# Shaping a minibinder against 6939_t:CDS:1

The target is 6939_t:CDS:1, a protein from the Glomeromycetes fungi, and the sequence used here may be just one domain of it.

Target sequence: MESNIGIESNTNHELREYSHDDRERPPNEIWFYNRGEAYFELSNFAEGFPILAYLPISSTNKAMIDSTCQDKWPTSEHLFQAMKFRETRPDIAEKIRHCSSARDALNLSRLHPEFIDPTWHETKLEVMEWVVKQKFTQHKVLADILLATGDKILVEHTQFDKFWGDGGNGQGNNHLGKVLMRVRSSIREARM

The starting design is a helical minibinder of 63 residues: MNFSPAEIERLLDAVFRSDDDDLDYLPFFRALAAAFEEAYGPDTSNEAYRWLLFKIARLEARQ

Structure prediction before any mutation:
């Protein structure tokens, strides 16, 4: 008589290995990533915090631009994704602005990889910092939340991103957390 | 331990929101796709599942 009771499938083993979250959060860290959890507002996918910003347009229509009329970006994700196309395809950037969700904005960007600014890899950190600064300076509630984190280390805690996040195990670069902490310092200094 | 449909959907959303493309995640992405297919069938009307399949295809081409 043969029994297969207790044999874990290869699928479940791989999911457990990569999705486990048994690392305890250090008391000096704030972890954010998942919807519905504390500090999700630090994510580019957070809704309810629109950004007013003028997306730089190549020089052809400067005389027609009304500087009193900034574009409204529903989330920082909309603005971040649109920046990929500001020089190459402003019409795609405009379509991104009109997406009904951050998810749709990201999806639309992914349909046009050939039109991403060729310098994007080298500039995306600076773009993210500018976007996050707009978001957190334009909404007092967000600025207050960010300042209330004191000097704690802000961590985009996810197994799926080692560049913007910590890779789940703390070995990722956590560039979004670093940007947020720099913006926190900038806001704190401006209020002194 | 088996992953519930809710846990699969949460993982799928978490993967969807990242552009990071690391070959080290390929076994995980395959496992997540298989778990989704077990729970829902190969439902390509799901945008996050399609993105996951796209990531798998891109990473496999780089092997």
């Amino acid at each position: 008589m043969e029994s297969n009771i207790g044999i874990e499938s290869n699928t479940n083993h791989e999911l457990r290995e990569y999705s486990h979250d048994d690392r305890e959060r250090p008391p000096n860290e704030i972890w954010f990533y998942n919807r519905g959890e504390a500090y999700f507002e630090l994510s580019n996918f957070a809704e309810g915090f629109p950004i007013l910003a003028y997306l730089p347009i190549s020089s052809t229509n400067k005389a027609m631009i009304d500087s009193t009329c900034q574009d409204k970006w529903p989330t920082s994700e909309h603005l971040f994704q649109a920046m990929k196309f500001r020089e190459t395809r402003p019409d795609i950037a405009e379509k991104i602005r009109h997406c009904s969700s951050a998810r749709d904005a990201l999806n639309l960007s992914r349909l046009h990889p050939e039109f991403i600014d060729p310098t994007w890899h080298e500039t995306k950190l600076e773009v993210m910092e500018w976007v996050v600064k707009q978001k957190f300076t334009q909404h007092k509630v967000l600025a207050d939340i960010l300042l209330a984190t004191g000097d704690k280390i802000l961590v985009e805690h996810t197994q799926f991103d080692k560049f913007w996040g910590d890779g789940g195990n703390g070995q990722g670069n956590n560039h979004l957390g670093k940007v947020l902490m720099r913006v926190r310092s900038s806001i704190r200094e401006a209020r002194m | 331990m088996n992953f519930s449909p809710a846990e699969i959907e949460r993982l799928l959303d978490a993967v969807f929101r990242s552009d990071d493309d690391d070959l080290d995640y390929l076994p995980f992405f395959r496992a997540l796709a298989a778990a989704f297919e077990e729970a829902y069938g190969p439902d390509t009307s799901n945008e996050a599942y399609r993105w996951l399949l796209f990531k798998i295809a891109r990473l496999e081409a780089r092997q």

The site on the target combines a helical stretch from Thr11 to Ser19, a loop around Tyr33 and Arg35, a helix carrying Arg103 and Arg110, and a loop from Gln159 to Phe163. All structures and binding effects here are computed, not measured, and may be mistaken.

Each mutant makes one replacement in the binder and is compared with the running best, which at first is the starting design.

## Helix 1 and the loop that follows

Does p.Asp13Gln damage binding to the target?

Result: It doesn't; predicted binding is stable, and the running best stays. In helix 1, Asp13 forms salt bridges with target Arg35 and Arg103, whereas neutral glutamine only grazes target Tyr33 and Arg103. Binder Arg17 gains a hydrogen bond to target Ser43 and no longer sits close to the like charge of Arg35, which may offset the loss.

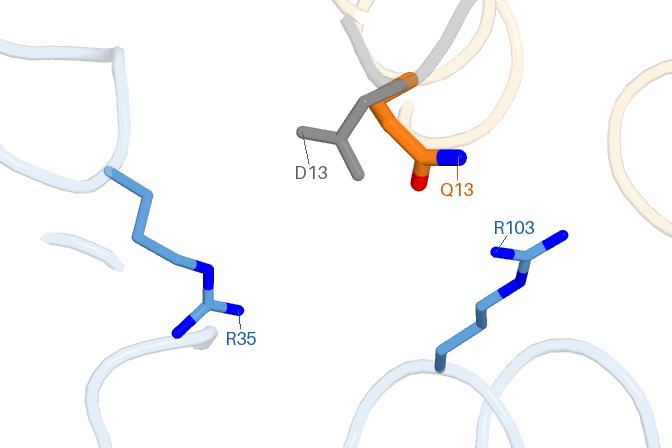
Close-up of p.Asp13Gln with target Arg35 and Arg103, showing the old side chain in gray, the new one in orange and target residues in blue. Throughout, dashed lines are the polar contacts of just the one model drawn; a bond that most other predictions lack is treated as absent in the text.

If p.Ser18Ala were the only difference from the running best, would binding remain the same?

Result: No, it is predicted to increase, and this mutant becomes the running best. Ser18, in the loop after helix 1, hydrogen-bonds to target Asp161 and the backbone of Phe160. Alanine gives up those bonds but still rests against both residues and keeps the backbone hydrogen bond to target Arg110. A small nonpolar group may suit this spot better than a hydroxyl that must shed water to enter it.

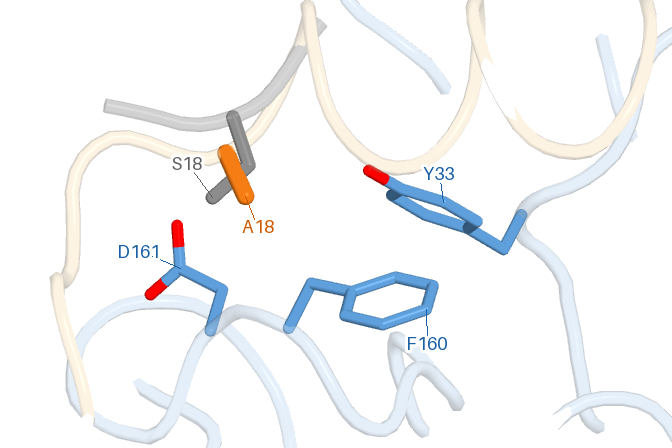
The p.Ser18Ala replacement with target Tyr33, Phe160 and Asp161.

What does p.Ala18Glu do to binding?

Result: It sharply weakens predicted binding, so Ala18 stays. The mutant cannot be placed on the target with confidence, leaving its contacts unknown. Since alanine lies against target Phe160 and Asp161, glutamate is probably too long for the space and repelled by the aspartate.

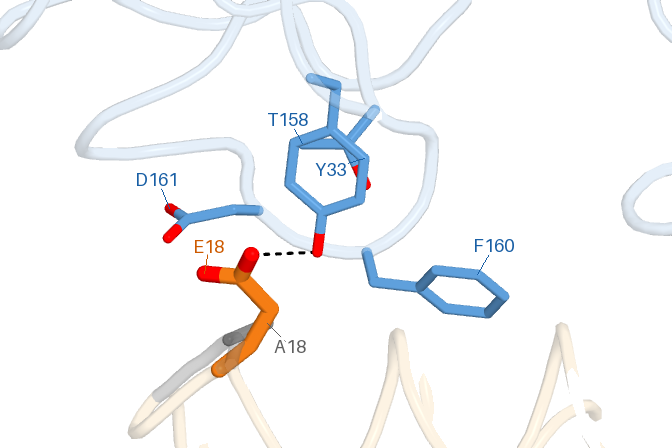
The p.Ala18Glu replacement with target Tyr33, Thr158, Phe160 and Asp161.

Does p.Asp13Ser harm binding?

Result: It does; modelled binding suffers, and Asp13 is retained. The aspartate packs against target Arg35 and pairs with its charge, while serine makes no lasting contact. Glutamine also lacks the charge yet is tolerated, so serine's shorter reach or poorer fit in a helix may be the difference.

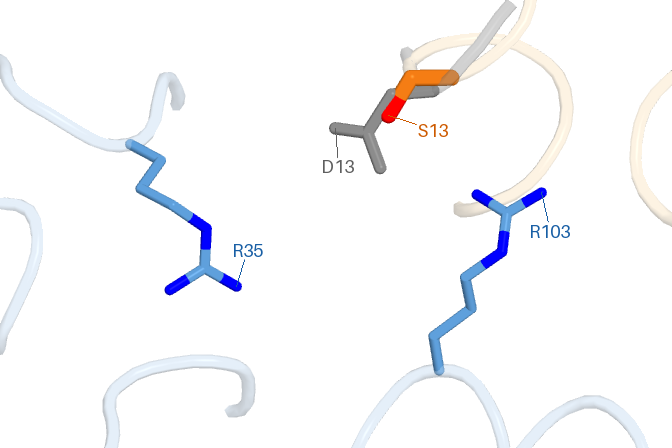
The p.Asp13Ser replacement with target Arg35 and Arg103.

## Helix 2 and the acidic loop before it

With p.Ala34Ser as the only change, would binding remain the same?

Result: Yes, it is expected to stay about the same, and the running best is unchanged. In helix 2, alanine and serine alike just brush target Thr11, so the added hydroxyl seems to have little to do.

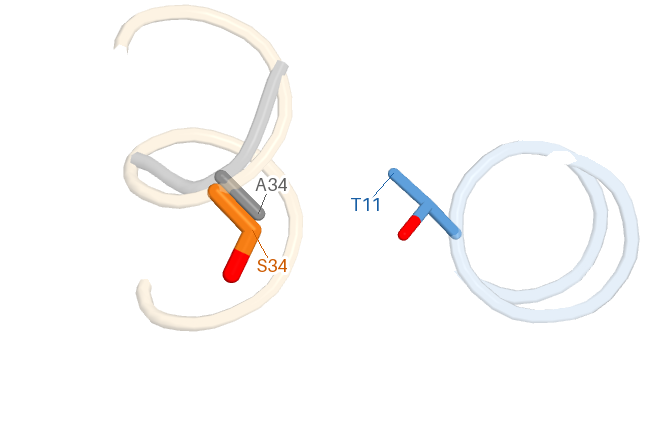
The p.Ala34Ser replacement with target Thr11.

How does p.Asp19Glu affect binding?

Result: It weakens predicted binding and is dropped. Loop residue Asp19 forms a salt bridge with target Arg110. Glutamate instead pairs with target Lys84, hydrogen-bonds to Gln81 and, through its backbone, to Asp161, and comes near the like charge of Glu77. Binder Asp13 also switches from target Arg35 to Arg103. Even with the charge preserved, one extra carbon appears to rearrange the interface.

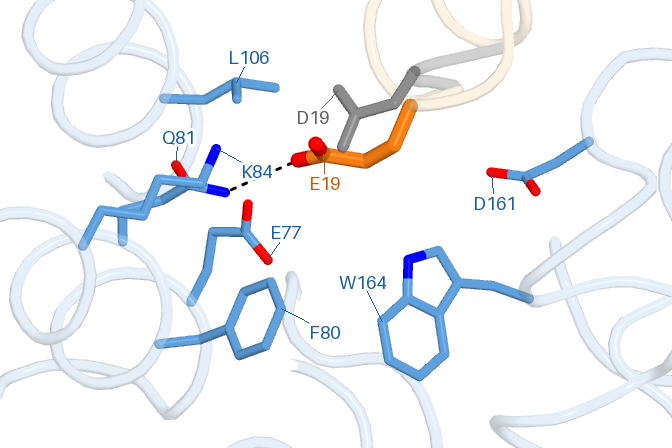
The p.Asp19Glu replacement with target Glu77, Phe80, Gln81, Lys84, Leu106, Asp161 and Trp164.

Does p.Tyr25Asn damage binding?

Result: It doesn't; computed binding improves, and the mutant becomes the running best. In helix 2, Tyr25 leans on target Tyr18 and Gln159 and hydrogen-bonds to the Gln159 backbone. Asparagine loses the packing but bonds to both the backbone and the side chain of Gln159. A compact amide seems a better partner for this polar residue than a bulky ring.

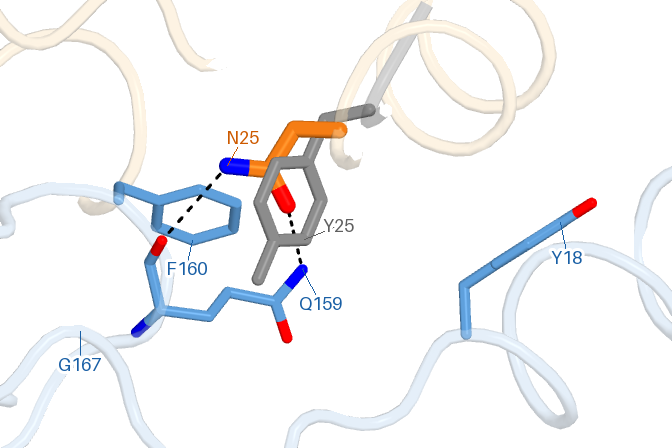
The p.Tyr25Asn replacement with target Tyr18, Gln159, Phe160 and Gly167.

If p.Leu11Asn were the sole difference, would binding hold?

Result: Yes, the prediction hardly moves, and Leu11 stays. This helix 1 leucine has no consistent target contact in the running best, and asparagine only skims target Phe160. There is apparently little to lose here.

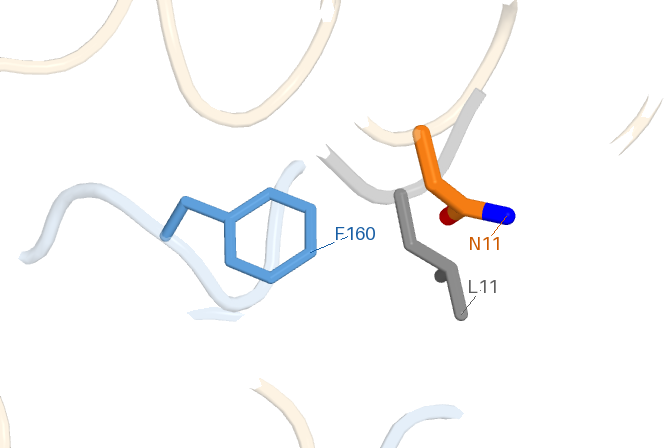
The p.Leu11Asn replacement with target Phe160.

What does p.Asp19Leu do to binding?

Result: It greatly weakens predicted binding and is discarded. Leucine packs against target Leu106 and Trp164 and makes a backbone hydrogen bond to Asp161, but the salt bridge to Arg110 is gone. Binder Asp13 also lets go of target Arg35, and binder Lys55 ends up near the like charge of Arg110. As with glutamate, new contacts do not seem to repay the lost pairing.

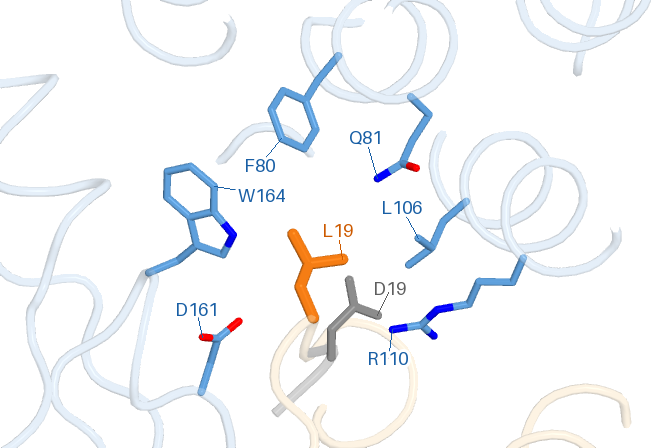
The p.Asp19Leu replacement with target Phe80, Gln81, Leu106, Arg110, Asp161 and Trp164.

Is p.Asp24Ile harmful to binding?

Result: It isn't; modelled binding is stable, and the running best stands. Asp24, early in helix 2, has no steady partner on the target, and isoleucine makes only glancing contact with target Tyr18. The position seems too peripheral for this change to matter.

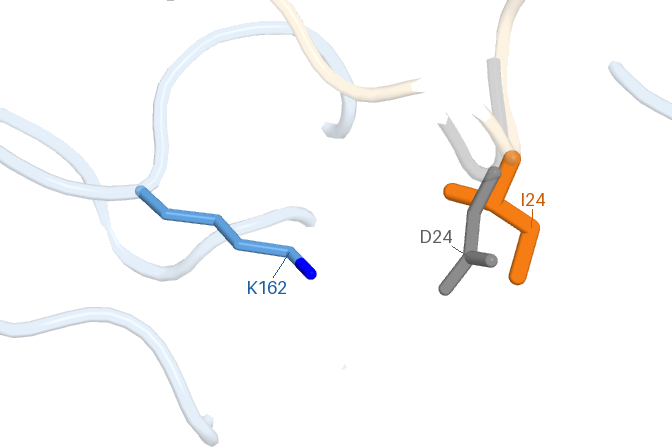
The p.Asp24Ile replacement with target Lys162.

## Helix 3

If p.Glu47Ser were the only change, would binding remain the same?

Result: No, it is expected to increase, making this mutant the running best. Glu47 forms a salt bridge with target Arg103 but also lies near the negative Asp104. Serine hydrogen-bonds to Arg103 and still packs against target Asn107, without that repulsion, which may explain the gain. Binder Asn46 also picks up a hydrogen bond to Arg103, and binder Asp20 gains one to the backbone of target Phe163.

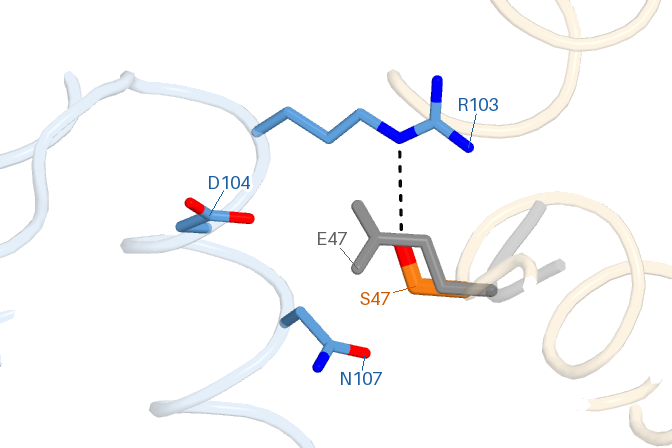
The p.Glu47Ser replacement with target Arg103, Asp104 and Asn107.

## The faces of helices 1 and 2

What effect does p.Ala14Gly have on binding?

Result: Nothing notable; predicted binding holds steady, and Ala14 stays. In helix 1, alanine nestles against target Tyr33 and Phe160, and its backbone hydrogen-bonds to Tyr33. Glycine keeps only the hydrogen bond, suggesting that the methyl group contributes little.

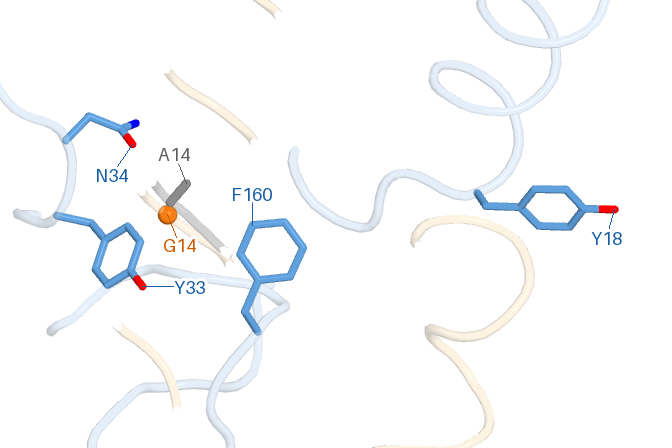
The p.Ala14Gly replacement with target Tyr18, Tyr33, Asn34 and Phe160.

Does p.Phe29Val damage binding?

Result: It does; computed binding suffers badly, and Phe29 is kept. Its ring reaches from helix 2 to target Phe160, while valine falls short of any steady contact. The acidic loop shifts too: binder Asp19 trades target Arg110 for Lys124, and binder Asp20 leaves target Asp161. The ring may both cover Phe160 and brace the neighboring loop.

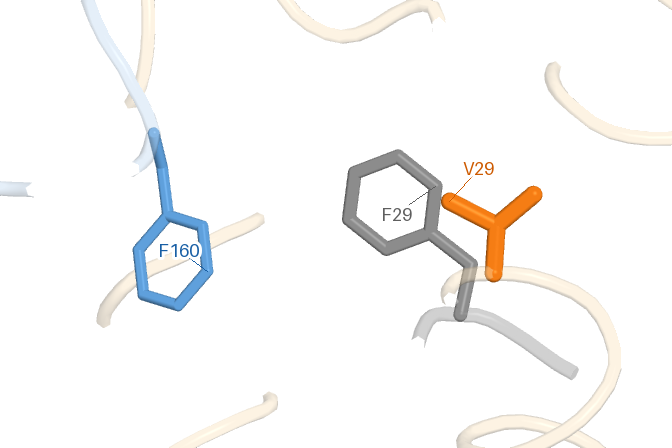
The p.Phe29Val replacement with target Phe160.

With p.Ala34Val as the sole difference, would binding stay the same?

Result: Yes, it is predicted to be much the same, so the running best remains. Valine packs against target Thr11, which alanine hardly reaches, but fuller contact at this edge brings no clear benefit.

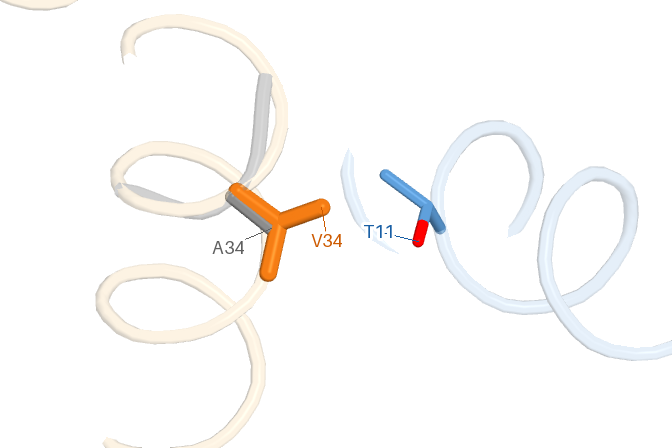
The p.Ala34Val replacement with target Thr11.

What does p.Leu32Phe do to binding?

Result: It severely weakens modelled binding and is set aside. Both side chains pack from helix 2 against target Leu15, so the local contact does not explain the drop. Elsewhere, new contacts appear, but binder Asp19 loses its salt bridge to target Arg110 and binder Asn25 loses a hydrogen bond to target Gln159. The larger ring may nudge the binder out of position.

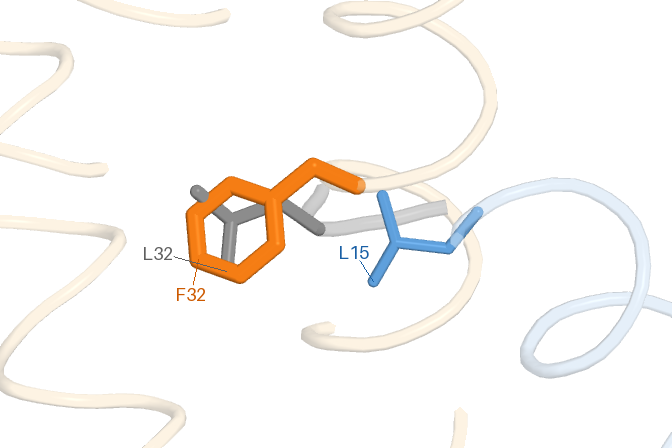
The p.Leu32Phe replacement with target Leu15.

Does p.Ala14Glu impair binding?

Result: It does; predicted binding falls, and alanine is retained. Glutamate keeps the backbone hydrogen bond to target Tyr33 and the packing against Tyr33 and Phe160, so the contacts offer no clear cause. With glycine tolerated, the likely cost is fitting a long, charged side chain between aromatic rings.

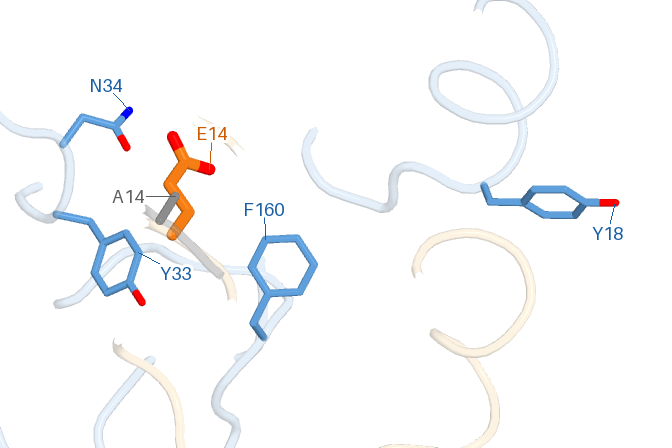
The p.Ala14Glu replacement with target Tyr18, Tyr33, Asn34 and Phe160.

If p.Ala34Ser were the only difference from the running best, which now carries Asn25 and Ser47, would binding remain the same?

Result: Yes, it is again expected to hold, and Ala34 stays. Serine, like alanine, only grazes target Thr11.

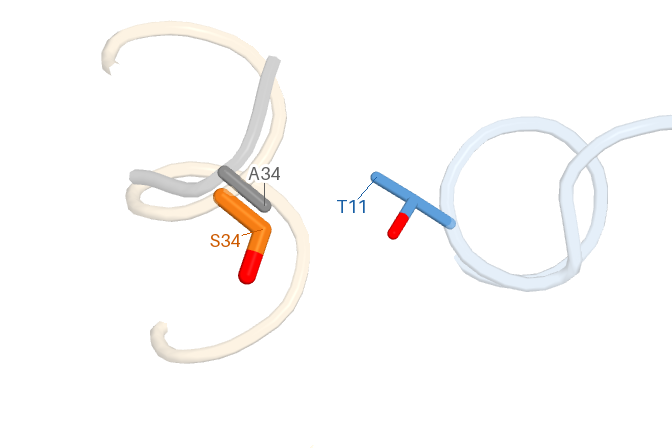
The p.Ala34Ser replacement with target Thr11.

How does p.Phe16Gln affect binding?

Result: It greatly weakens predicted binding, so Phe16 stays. This helix 1 ring lies across target Arg103, Leu106 and Asn107. Glutamine hydrogen-bonds to Arg103 and Asn107 and keeps the backbone bond to Arg110, but no longer packs against Leu106 or Asn107. Binder Asn46 and Ser47 also lose their bonds to Arg103. Despite its polar residues, this patch appears to prefer a broad nonpolar cover.

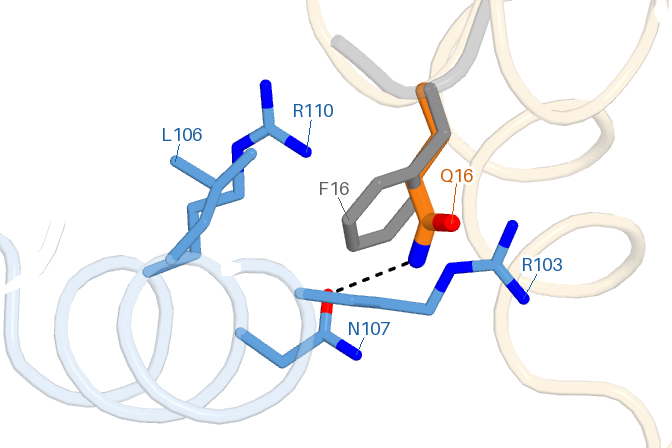
The p.Phe16Gln replacement with target Arg103, Leu106, Asn107 and Arg110.

## The whole interface

The best design overall carries p.Ser18Ala/p.Tyr25Asn/p.Glu47Ser. It is predicted to bind far better than the starting design, and its interface is modelled with confidence.

Final sequence: MNFSPAEIERLLDAVFRADDDDLDNLPFFRALAAAFEEAYGPDTSNSAYRWLLFKIARLEARQ

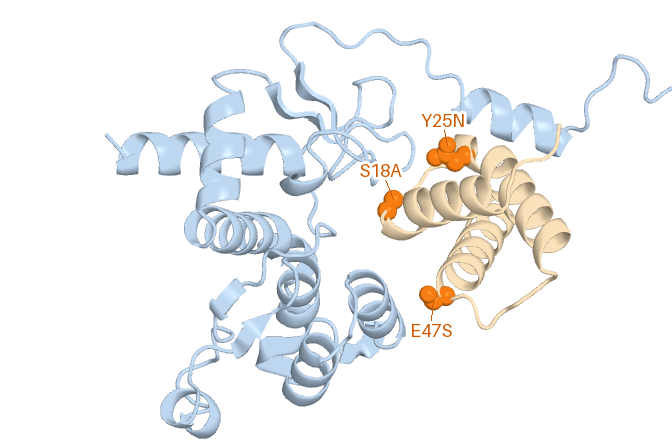
The final complex, with the target in pale blue, the binder in pale orange and side chains that differ from the start as orange spheres.

The predictions favor a nonpolar core with carefully sized side chains. Binder Phe16 covers the target's Arg103 helix, binder Phe29 meets target Phe160, and binder Leu32 meets target Leu15. Binder Val15 and Phe28 also pack against Phe160, though neither is tested here.

Around that core, they favor short side chains: a small, uncharged residue at binder position 14, alanine at 18, and aspartate at 19 to pair with target Arg110. Asparagine at 25 suits target Gln159, and serine at 47 engages target Arg103 without bringing a negative charge near Asp104. Position 13 accepts aspartate or glutamine, while 11, 24 and 34 tolerate the replacements tried.

The predictions argue against glutamate at 14, 18 or 19, serine at 13, leucine at 19, a ring at 32, and giving up the rings at 16 or 29. On this target, extra contacts alone are a poor guide; the favored designs keep the aromatic packing and the Arg110 salt bridge in place.